Q: The target is an ArnR1-like winged helix-turn-helix domain-containing protein from Nitrososphaerota.

Target sequence: MRQEKRHKLQLFYEILCAIEDDAAHNEVARPTHVQHSTRLSYDKMMNHFSELEEKGMIHRVSGLVAITAKGRKFVEQYDELTRLIESAGL

Starting nanobody, numbered sequentially along the chain: EVQLLESGGGEVQPGGSLRLSCAASGFTISRGAMHWYRQAPGKQREWVSTISALGTTTYAESVKGRFTISRDNAKNTLYLQMSSLRAEDTAVYYCARLPLLSSEPNVWGQGTLVTVKP

In silico complex, binder last:
Amino acid sequence: MRQEKRHKLQLFYEILCAIEDDAAHNEVARPTHVQHSTRLSYDKMMNHFSELEEKGMIHRVSGLVAITAKGRKFVEQYDELTRLIESAGL
Amino acid sequence: EVQLLESGGGEVQPGGSLRLSCAASGFTISRGAMHWYRQAPGKQREWVSTISALGTTTYAESVKGRFTISRDNAKNTLYLQMSSLRAEDTAVYYCARLPLLSSEPNVWGQGTLVTVKP
Repeated sequence: MRQEKRHKLQLFYEILCAIEDDAAHNEVARPTHVQHSTRLSYDKMMNHFSELEEKGMIHRVSGLVAITAKGRKFVEQYDELTRLIESAGL
Repeated sequence: EVQLLESGGGEVQPGGSLRLSCAASGFTISRGAMHWYRQAPGKQREWVSTISALGTTTYAESVKGRFTISRDNAKNTLYLQMSSLRAEDTAVYYCARLPLLSSEPNVWGQGTLVTVKP
């Protein structure tokens, strides 16, 4: 049986949350910590980083990674959508 | 296994304060939004407050300025500080984890009763 794949939007959300969590006091996160907490292979994580950077959700800084204001807005909107779906009974 | 356990409910006079706690196990509360809901007798469950994964807080209009949601990531615990309590705040209070686009189920605590007496 194949392990169930996470939806792409859920993966982006998890990656961005992991970046914020690891970046707590330096504003940058270590890719190895993001990899561990998201349970992604290195190659998959780096592909997602490339896509997120292209979309303006993260910046890479000297081998580290930082969430952008656009990335933060996505996380906030994702959380609000969850609440709205629950209140609609869905 | 993911579990949520509320505590801190009780009886309080109008204008009083209580702090509710929600201990989480089986997941890290900072990796997603956490919510407080309440259900008064004879009413539908209603949203009270949310703390986002990034720590941004939002509140239902009826509790703004009186309630404060917070979390302690080291203790993996969510809080609701309630002040200026009114009779209309009487309800069973629930914390919730509501993952979007995930195979993980929604998780609700068992609830803790808050009674505001005249």

A: All structures and binding effects here are computed predictions, not laboratory measurements.

Q: What does A53M/L98T do to the nanobody?

A: Its Ala53 touches target Cys17 and makes a backbone hydrogen bond to Asp79, while its Leu98 meets target Glu86. Predicted affinity falls. The mutant cannot be placed reliably, so crowding by methionine is only a guess.

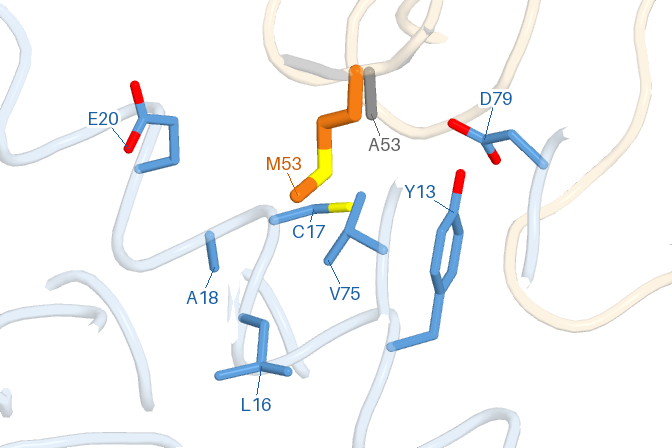
A53M overlaid on the earlier pose, with the old side chain gray, the new orange, and target residues including Cys17 and Asp79 blue. In every panel, a dashed line is a polar contact in that particular model; the text counts only contacts that most of the models share.

Q: And H35R/L101D, again from the starting design?

A: Binder His35 grazes target Asp79, Thr82 and Arg83; binder Leu101 rests against target His7 and Leu9. The mutant is less likely to bind, by the model. Its position is uncertain, though aspartate would plausibly suit that partly hydrophobic patch poorly.

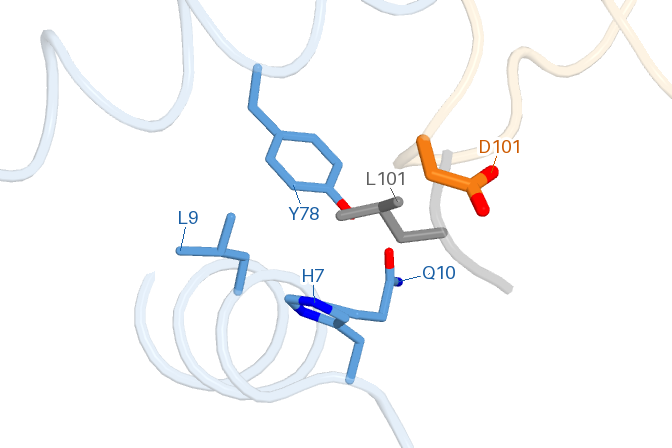
L101D overlaid on the earlier pose, near target His7 and Leu9.

Q: What about A53Y/T56D?

A: Binder Ala53 sits by target Cys17 and Asp79, and binder Thr56 hydrogen-bonds to target Glu76. Predicted affinity falls relative to the start, and no dependable arrangement emerges. Tyrosine may be too large, or aspartate may repel Glu76.

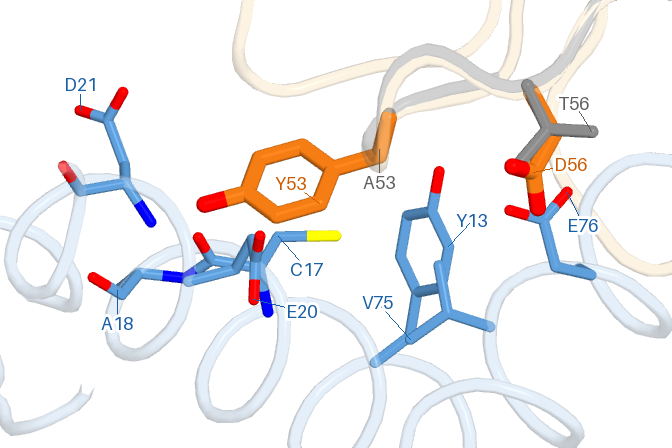
A53Y/T56D overlaid on the earlier pose, near target Cys17, Val75 and Glu76.

Q: How does P99Q/P105S fare?

A: Neither proline, both in the binder's CDR3 loop, keeps contact with the target. Predicted affinity rises sharply, and this mutant becomes the current lead, the basis for further changes. Its Gln99 only brushes target Gln10 and Thr82, and its Ser105 finds no lasting partner. Binder Arg31 now leans on target Ser37, while binder Leu100 loses a backbone hydrogen bond to target Tyr78. These contacts hardly explain the gain; perhaps the loop settles into a better shape.

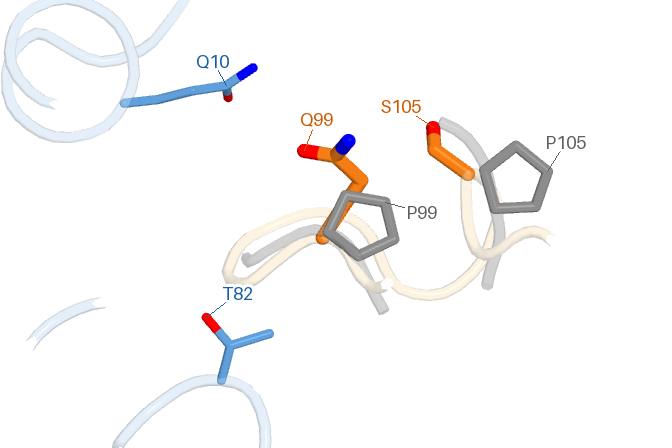
P99Q/P105S with target Gln10 and Thr82.

Q: What happens with L54W/L100W?

A: In the binder's CDR2, Leu54 nestles among target Glu20, Arg72, Val75 and Glu76; in CDR3, Leu100 lies against target Tyr78, Leu81 and Thr82. Predicted affinity falls below the current lead's. Trp54 trades target Glu76 for Ile67, and Trp100 adds target Ile85 and a hydrogen bond to Tyr78. However, binder Thr56 loses its hydrogen bond, so the rings may unsettle the surrounding fit.

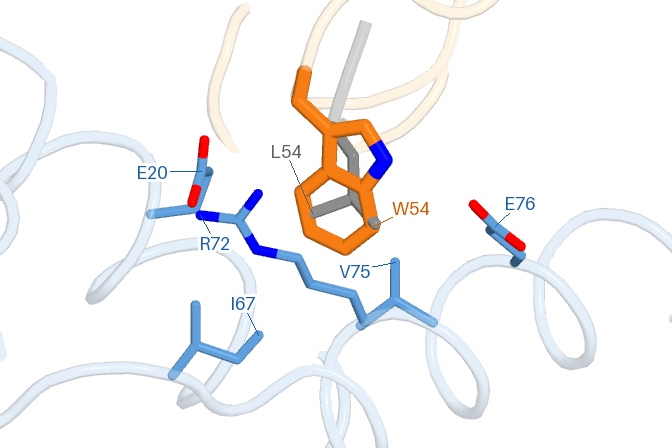
L54W among target Glu20, Ile67, Arg72, Val75 and Glu76.

Q: And L54S/L98T?

A: Binder Leu54 occupies that site around target Val75, and binder Leu98 touches target Glu86. By the model, this mutant is far less likely to bind. No trustworthy placement results, but both changes shrink hydrophobic side chains and may bury less surface.

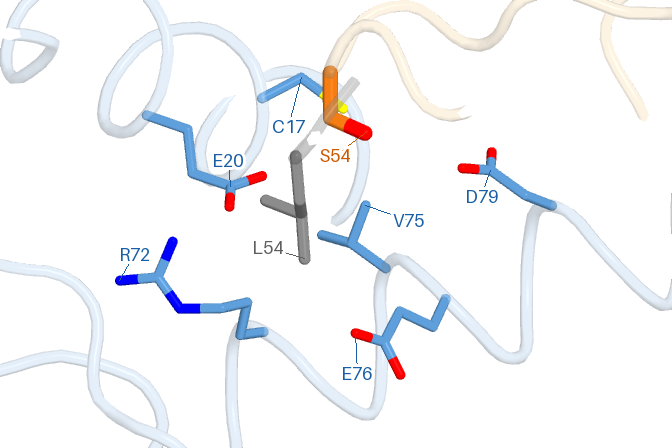
L54S with target Glu20, Arg72, Val75 and Glu76.

Q: What does S30D/L100W do?

A: Ser30, in the binder's CDR1, hydrogen-bonds to target Asp21, and binder Leu100 covers target Tyr78, Leu81 and Thr82. Predicted affinity falls steeply. Trp100 again reaches target Ile85, but Asp30 puts a negative charge beside target Asp21. Repulsion is a likely cause, though the tryptophan may contribute.

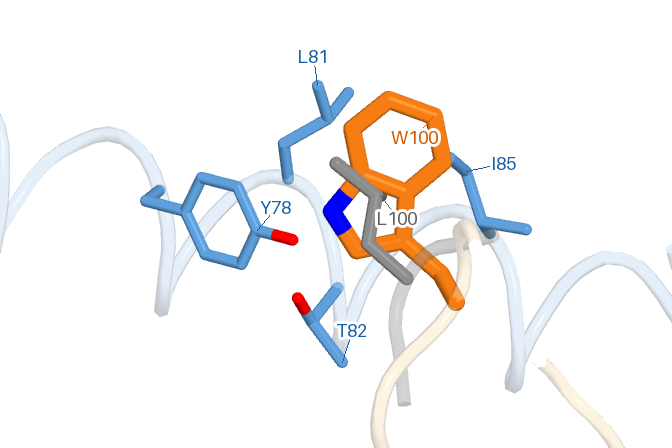
L100W with target Tyr78, Leu81, Thr82 and Ile85.

Q: How about R31N/A33G?

A: Binder Arg31 forms a salt bridge with target Asp21 and touches Ser37. Binder Ala33 meets target Asp79 and makes a backbone hydrogen bond to Tyr13. Predicted affinity is about unchanged, so the current lead stays. Asn31 loses the bridge, but Gly33 adds a backbone hydrogen bond to target Asp79, and binder Tyr37 bonds to the backbone of target Arg83. Gains may offset losses.

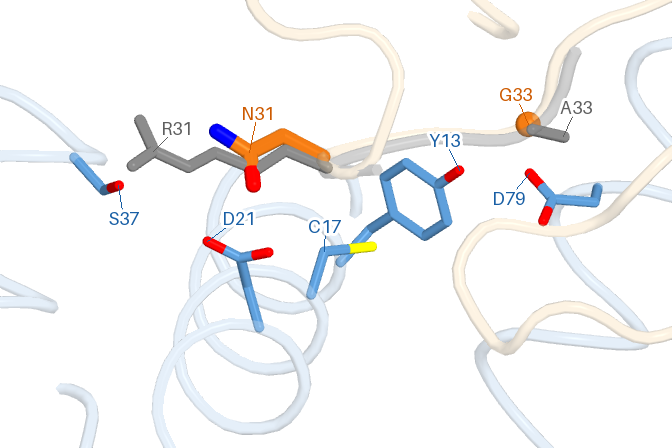
R31N/A33G with target Tyr13, Asp21, Ser37 and Asp79.

Q: What about G32W/L54E?

A: Binder Gly32 skims target Tyr13 and Cys17, and binder Leu54 fills the site between target Glu20, Arg72, Val75 and Glu76. The model makes this mutant much less likely to bind. It gives no reliable arrangement, so any reason is tentative: tryptophan may lack room where glycine sat, and glutamate would bring a negative charge between two target glutamates.

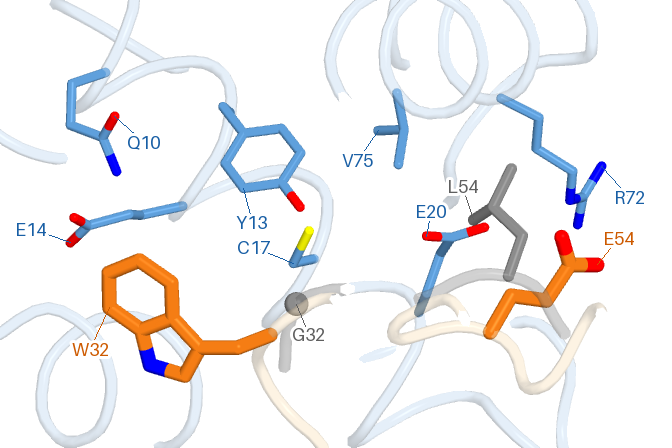
G32W/L54E with target Tyr13, Cys17, Glu20, Arg72 and Val75.

Q: And R31N/T56R?

A: Binder Arg31 pairs with target Asp21, and binder Thr56 hydrogen-bonds to target Glu76. Here predicted affinity falls a long way. Asn31 makes only glancing contacts, while Arg56 forms a salt bridge with target Glu76. Since R31N is tolerated alongside A33G, the long arginine may fit poorly, or Asn31 may need the glycine to compensate.

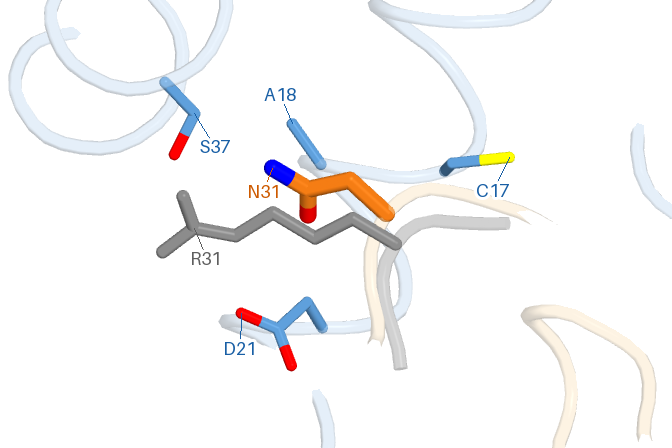
R31N with target Cys17, Ala18, Asp21 and Ser37.

Q: What comes of G32V/Q99Y?

A: Both binder residues touch only lightly, Gly32 at target Tyr13 and Cys17, and Gln99 at target Gln10 and Thr82. The result is a fall in predicted affinity. Val32 just grazes target Tyr13, and Tyr99 keeps the same faint contacts as glutamine. The contacts do not account for the fall, though a branched valine might restrict a backbone shape that glycine allows.

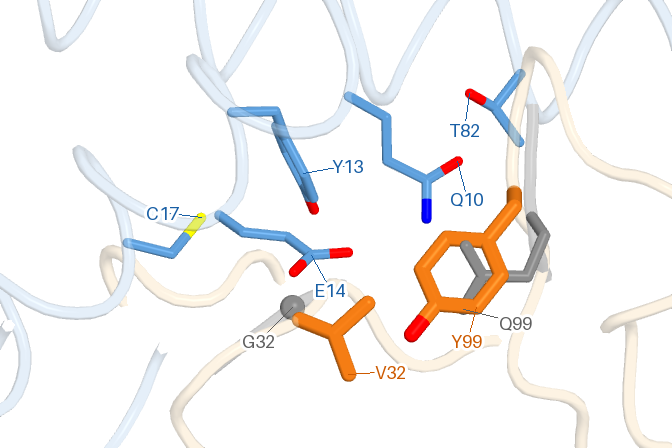
G32V/Q99Y with target Gln10, Tyr13, Cys17 and Thr82.

Q: How does G32R/L100Y compare?

A: Binder Gly32 lies near target Tyr13 and Cys17, and binder Leu100 rests on target Tyr78, Leu81 and Thr82. Binding becomes far less likely, by the model. Arg32 finds no salt bridge. Tyr100 shifts toward target Ile85 and Glu86, hydrogen-bonding to the latter but leaving Tyr78 and Leu81. Giving up that hydrophobic patch may cost more than the bond returns, and replacing the glycine may add to the loss.

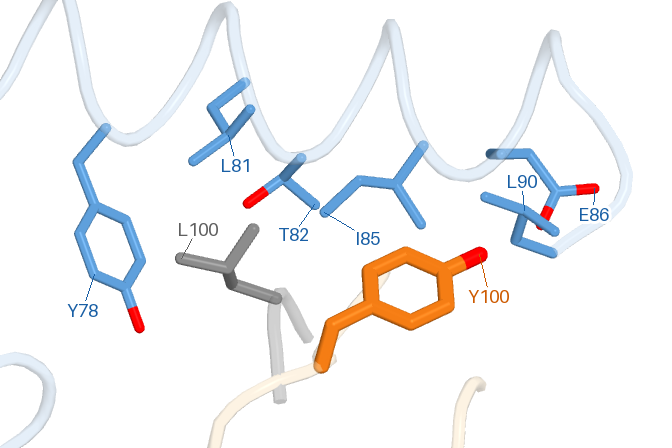
L100Y with target Tyr78, Leu81, Thr82, Ile85 and Glu86.

Q: What does Q99P/N106S do?

A: In the binder's CDR3, Gln99 brushes target Gln10 and Thr82, and Asn106 hydrogen-bonds to target Glu86. Predicted affinity falls sharply. The restored Pro99 scarcely meets target Thr82, and Ser106 stays near Glu86 without the bond. A stiffer loop, the lost bond or their combination could be responsible; this mutant cannot separate them.

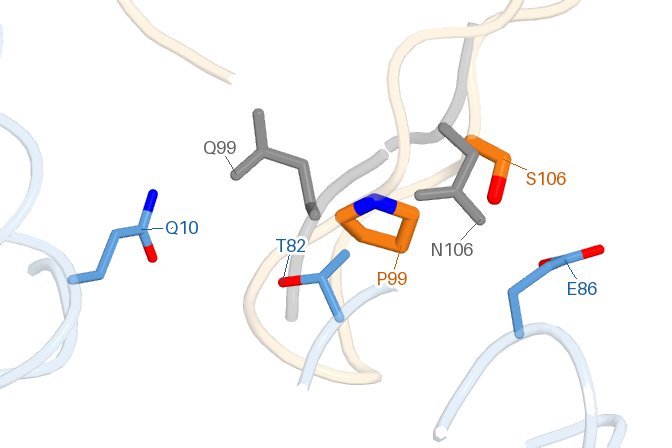
Q99P/N106S with target Gln10, Thr82 and Glu86.

Q: And T50P/S52R?

A: In the binder's CDR2, Thr50 grazes target Arg83, and Ser52 grazes target Asp79. There is a large fall in predicted affinity. Arg52 forms salt bridges with target Glu76 and Glu80, but also approaches the positive Arg83. Pro50 holds no contact, and binder Ala53 comes away from target Cys17. Charge repulsion may matter, as may distortion by proline, which cannot donate a backbone hydrogen bond.

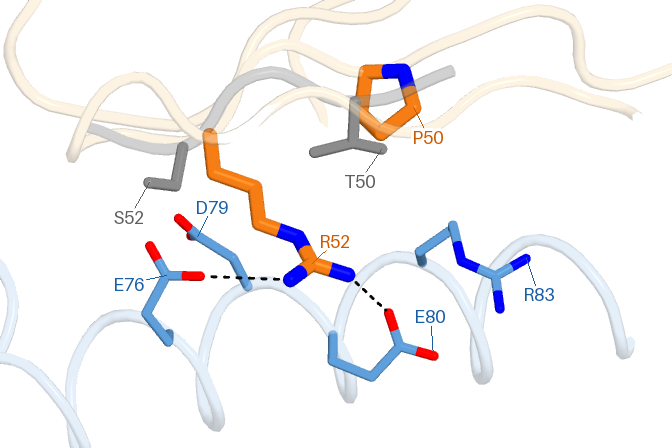
T50P/S52R with target Glu76, Asp79, Glu80 and Arg83.

Q: What happens with S30G/L54H?

A: Binder Ser30 bonds to target Asp21, and binder Leu54 touches target Glu20, Arg72, Val75 and Glu76. The mutant is less likely to bind than the current lead, by the model. Gly30 loses the serine's bond. His54 hydrogen-bonds to target Glu20 but leaves Val75 and Glu76, and binder Thr56 loses its own bond to Glu76. The new polar contact seems a poor trade for those bonds and the leucine's hydrophobic fit.

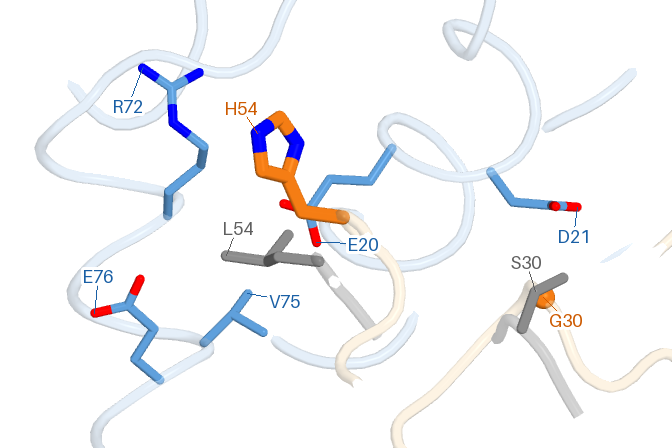
S30G/L54H with target Glu20, Asp21, Arg72, Val75 and Glu76.

Q: How about Q99P/E104A?

A: Binder Gln99 lightly meets target Gln10 and Thr82, while binder Glu104 has no regular partner. Predicted affinity stays about level, and the changes are not kept. Pro99 skims target Gln10 and Tyr78, and Ala104 remains free of the target. Binder Leu98 moves from target Glu86 to Thr82 and Arg83. Proline is thus tolerated at 99 in this setting, which cautions against crediting Gln99 alone for the earlier gain.

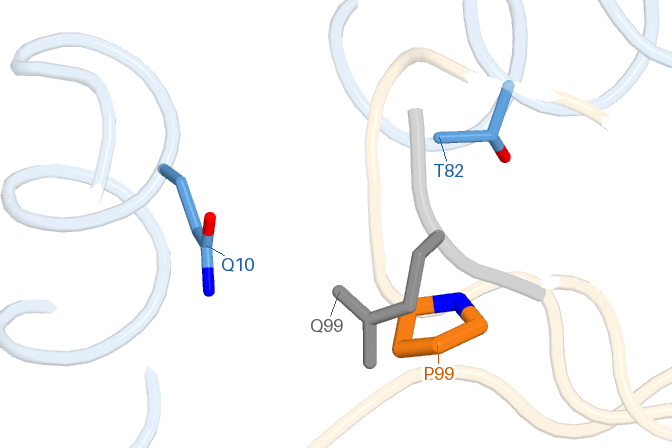
Q99P with target Gln10 and Thr82.

Q: And S52R/L54V?

A: Binder Ser52 just reaches target Asp79, and binder Leu54 spans the site from target Glu20 to Val75. Predicted affinity falls. Arg52 makes salt bridges with target Glu76 and Asp79, but the shorter Val54 retains only Glu20, and binder Thr56 loses its hydrogen bond. The added charge pairs apparently fail to cover those losses.

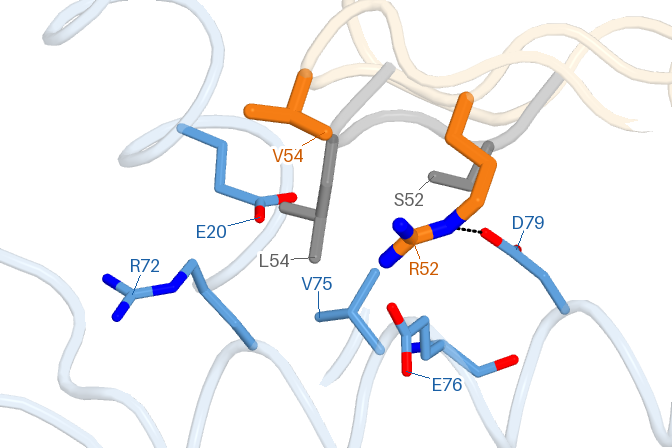
S52R/L54V with target Glu20, Arg72, Val75, Glu76 and Asp79.

Q: What does A33S/L98I do?

A: Binder Ala33 touches target Asp79 and has a backbone bond to Tyr13; binder Leu98 leans on target Glu86. By the model, binding is less likely. Ser33 keeps the alanine's contacts and Ile98 adds target Thr82, while binder Arg31 slips off target Ser37. Such modest shifts offer no clear explanation.

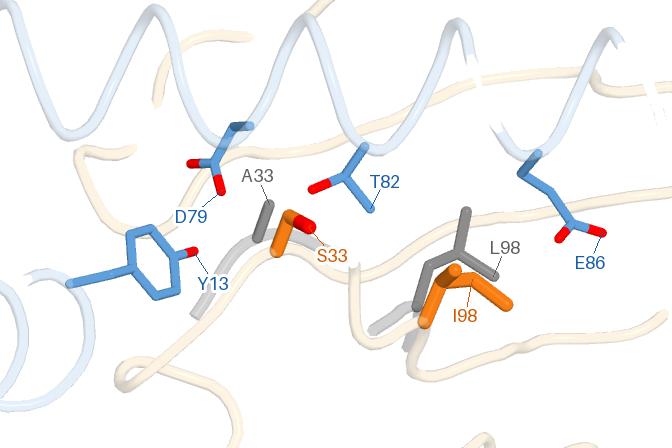
A33S/L98I with target Tyr13, Asp79, Thr82 and Glu86.

Q: How does E104G/N106S fare?

A: Binder Glu104 has no lasting target contact, and binder Asn106 hydrogen-bonds to target Glu86. Predicted affinity rises, making this mutant the current lead. Neither Gly104 nor Ser106 holds on to the target, but binder Leu98 gains target Thr82. Other mutants gain that contact without improving, so a more flexible loop or the removal of a negative charge may matter more. N106S also appears in the much poorer Q99P/N106S, suggesting that the rest of the loop decides whether its bond can be spared.

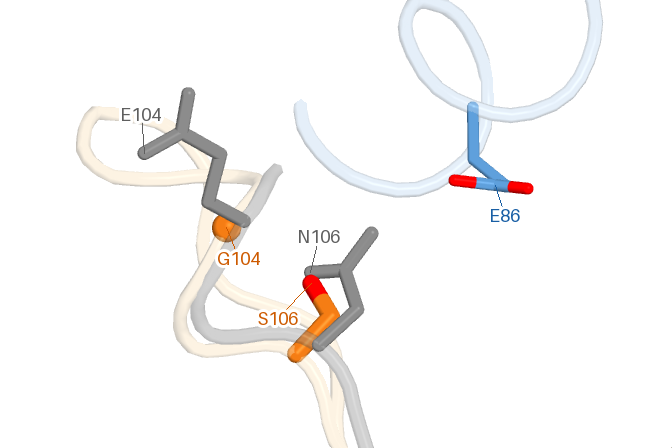
E104G/N106S with target Glu86.

Q: Which design is best overall?

A: The current lead, carrying P99Q/E104G/P105S/N106S. Its predicted affinity is far above the starting design's, with moderate confidence in the modelled interface.

Final sequence: EVQLLESGGGEVQPGGSLRLSCAASGFTISRGAMHWYRQAPGKQREWVSTISALGTTTYAESVKGRFTISRDNAKNTLYLQMSSLRAEDTAVYYCARLQLLSSGSSVWGQGTLVTVKP

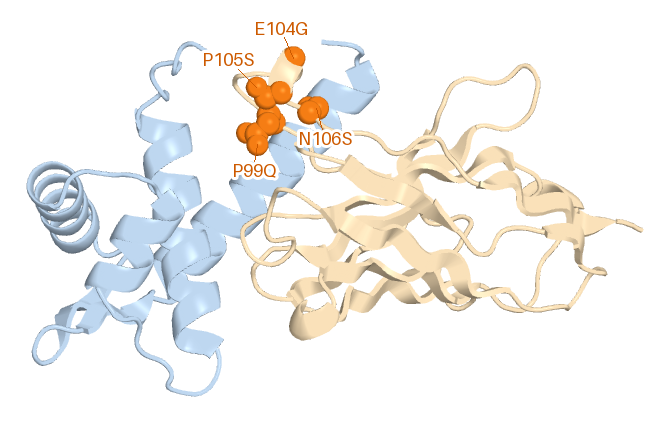
The whole final complex, with the target pale blue, the binder pale orange, and side chains that differ from the start as orange spheres.

Q: What does this target want from a binder?

A: The predictions favor medium-sized hydrophobic side chains against its helices: binder Leu54 among target Glu20, Arg72, Val75 and Glu76, and binder Leu100 on target Tyr78, Leu81, Thr82 and Ile85. Binder Leu98 covers target Thr82 and Glu86, and binder Leu101 meets target His7 and Leu9. Aromatic framework residues add support, Tyr37 and Trp108 at target Glu86 and Trp47 at target Arg83.

For the target's acidic residues, they favor short hydrogen-bond donors, with binder Ser30 at Asp21 and binder Thr56 at Glu76. Binder Arg31 adds a salt bridge to Asp21, though it can be replaced alongside A33G. Small residues appear to suit binder positions 32, 33 and 53.

They disfavor mutants that swap the leucines for rings or polar residues, crowd the small positions, or put like charges together, and new salt bridges are no guarantee of improvement. The predicted gains come from CDR3 positions that end up with little direct contact, probably through loop shape. Because every change is tested in a pair, preferences at single positions remain inferences.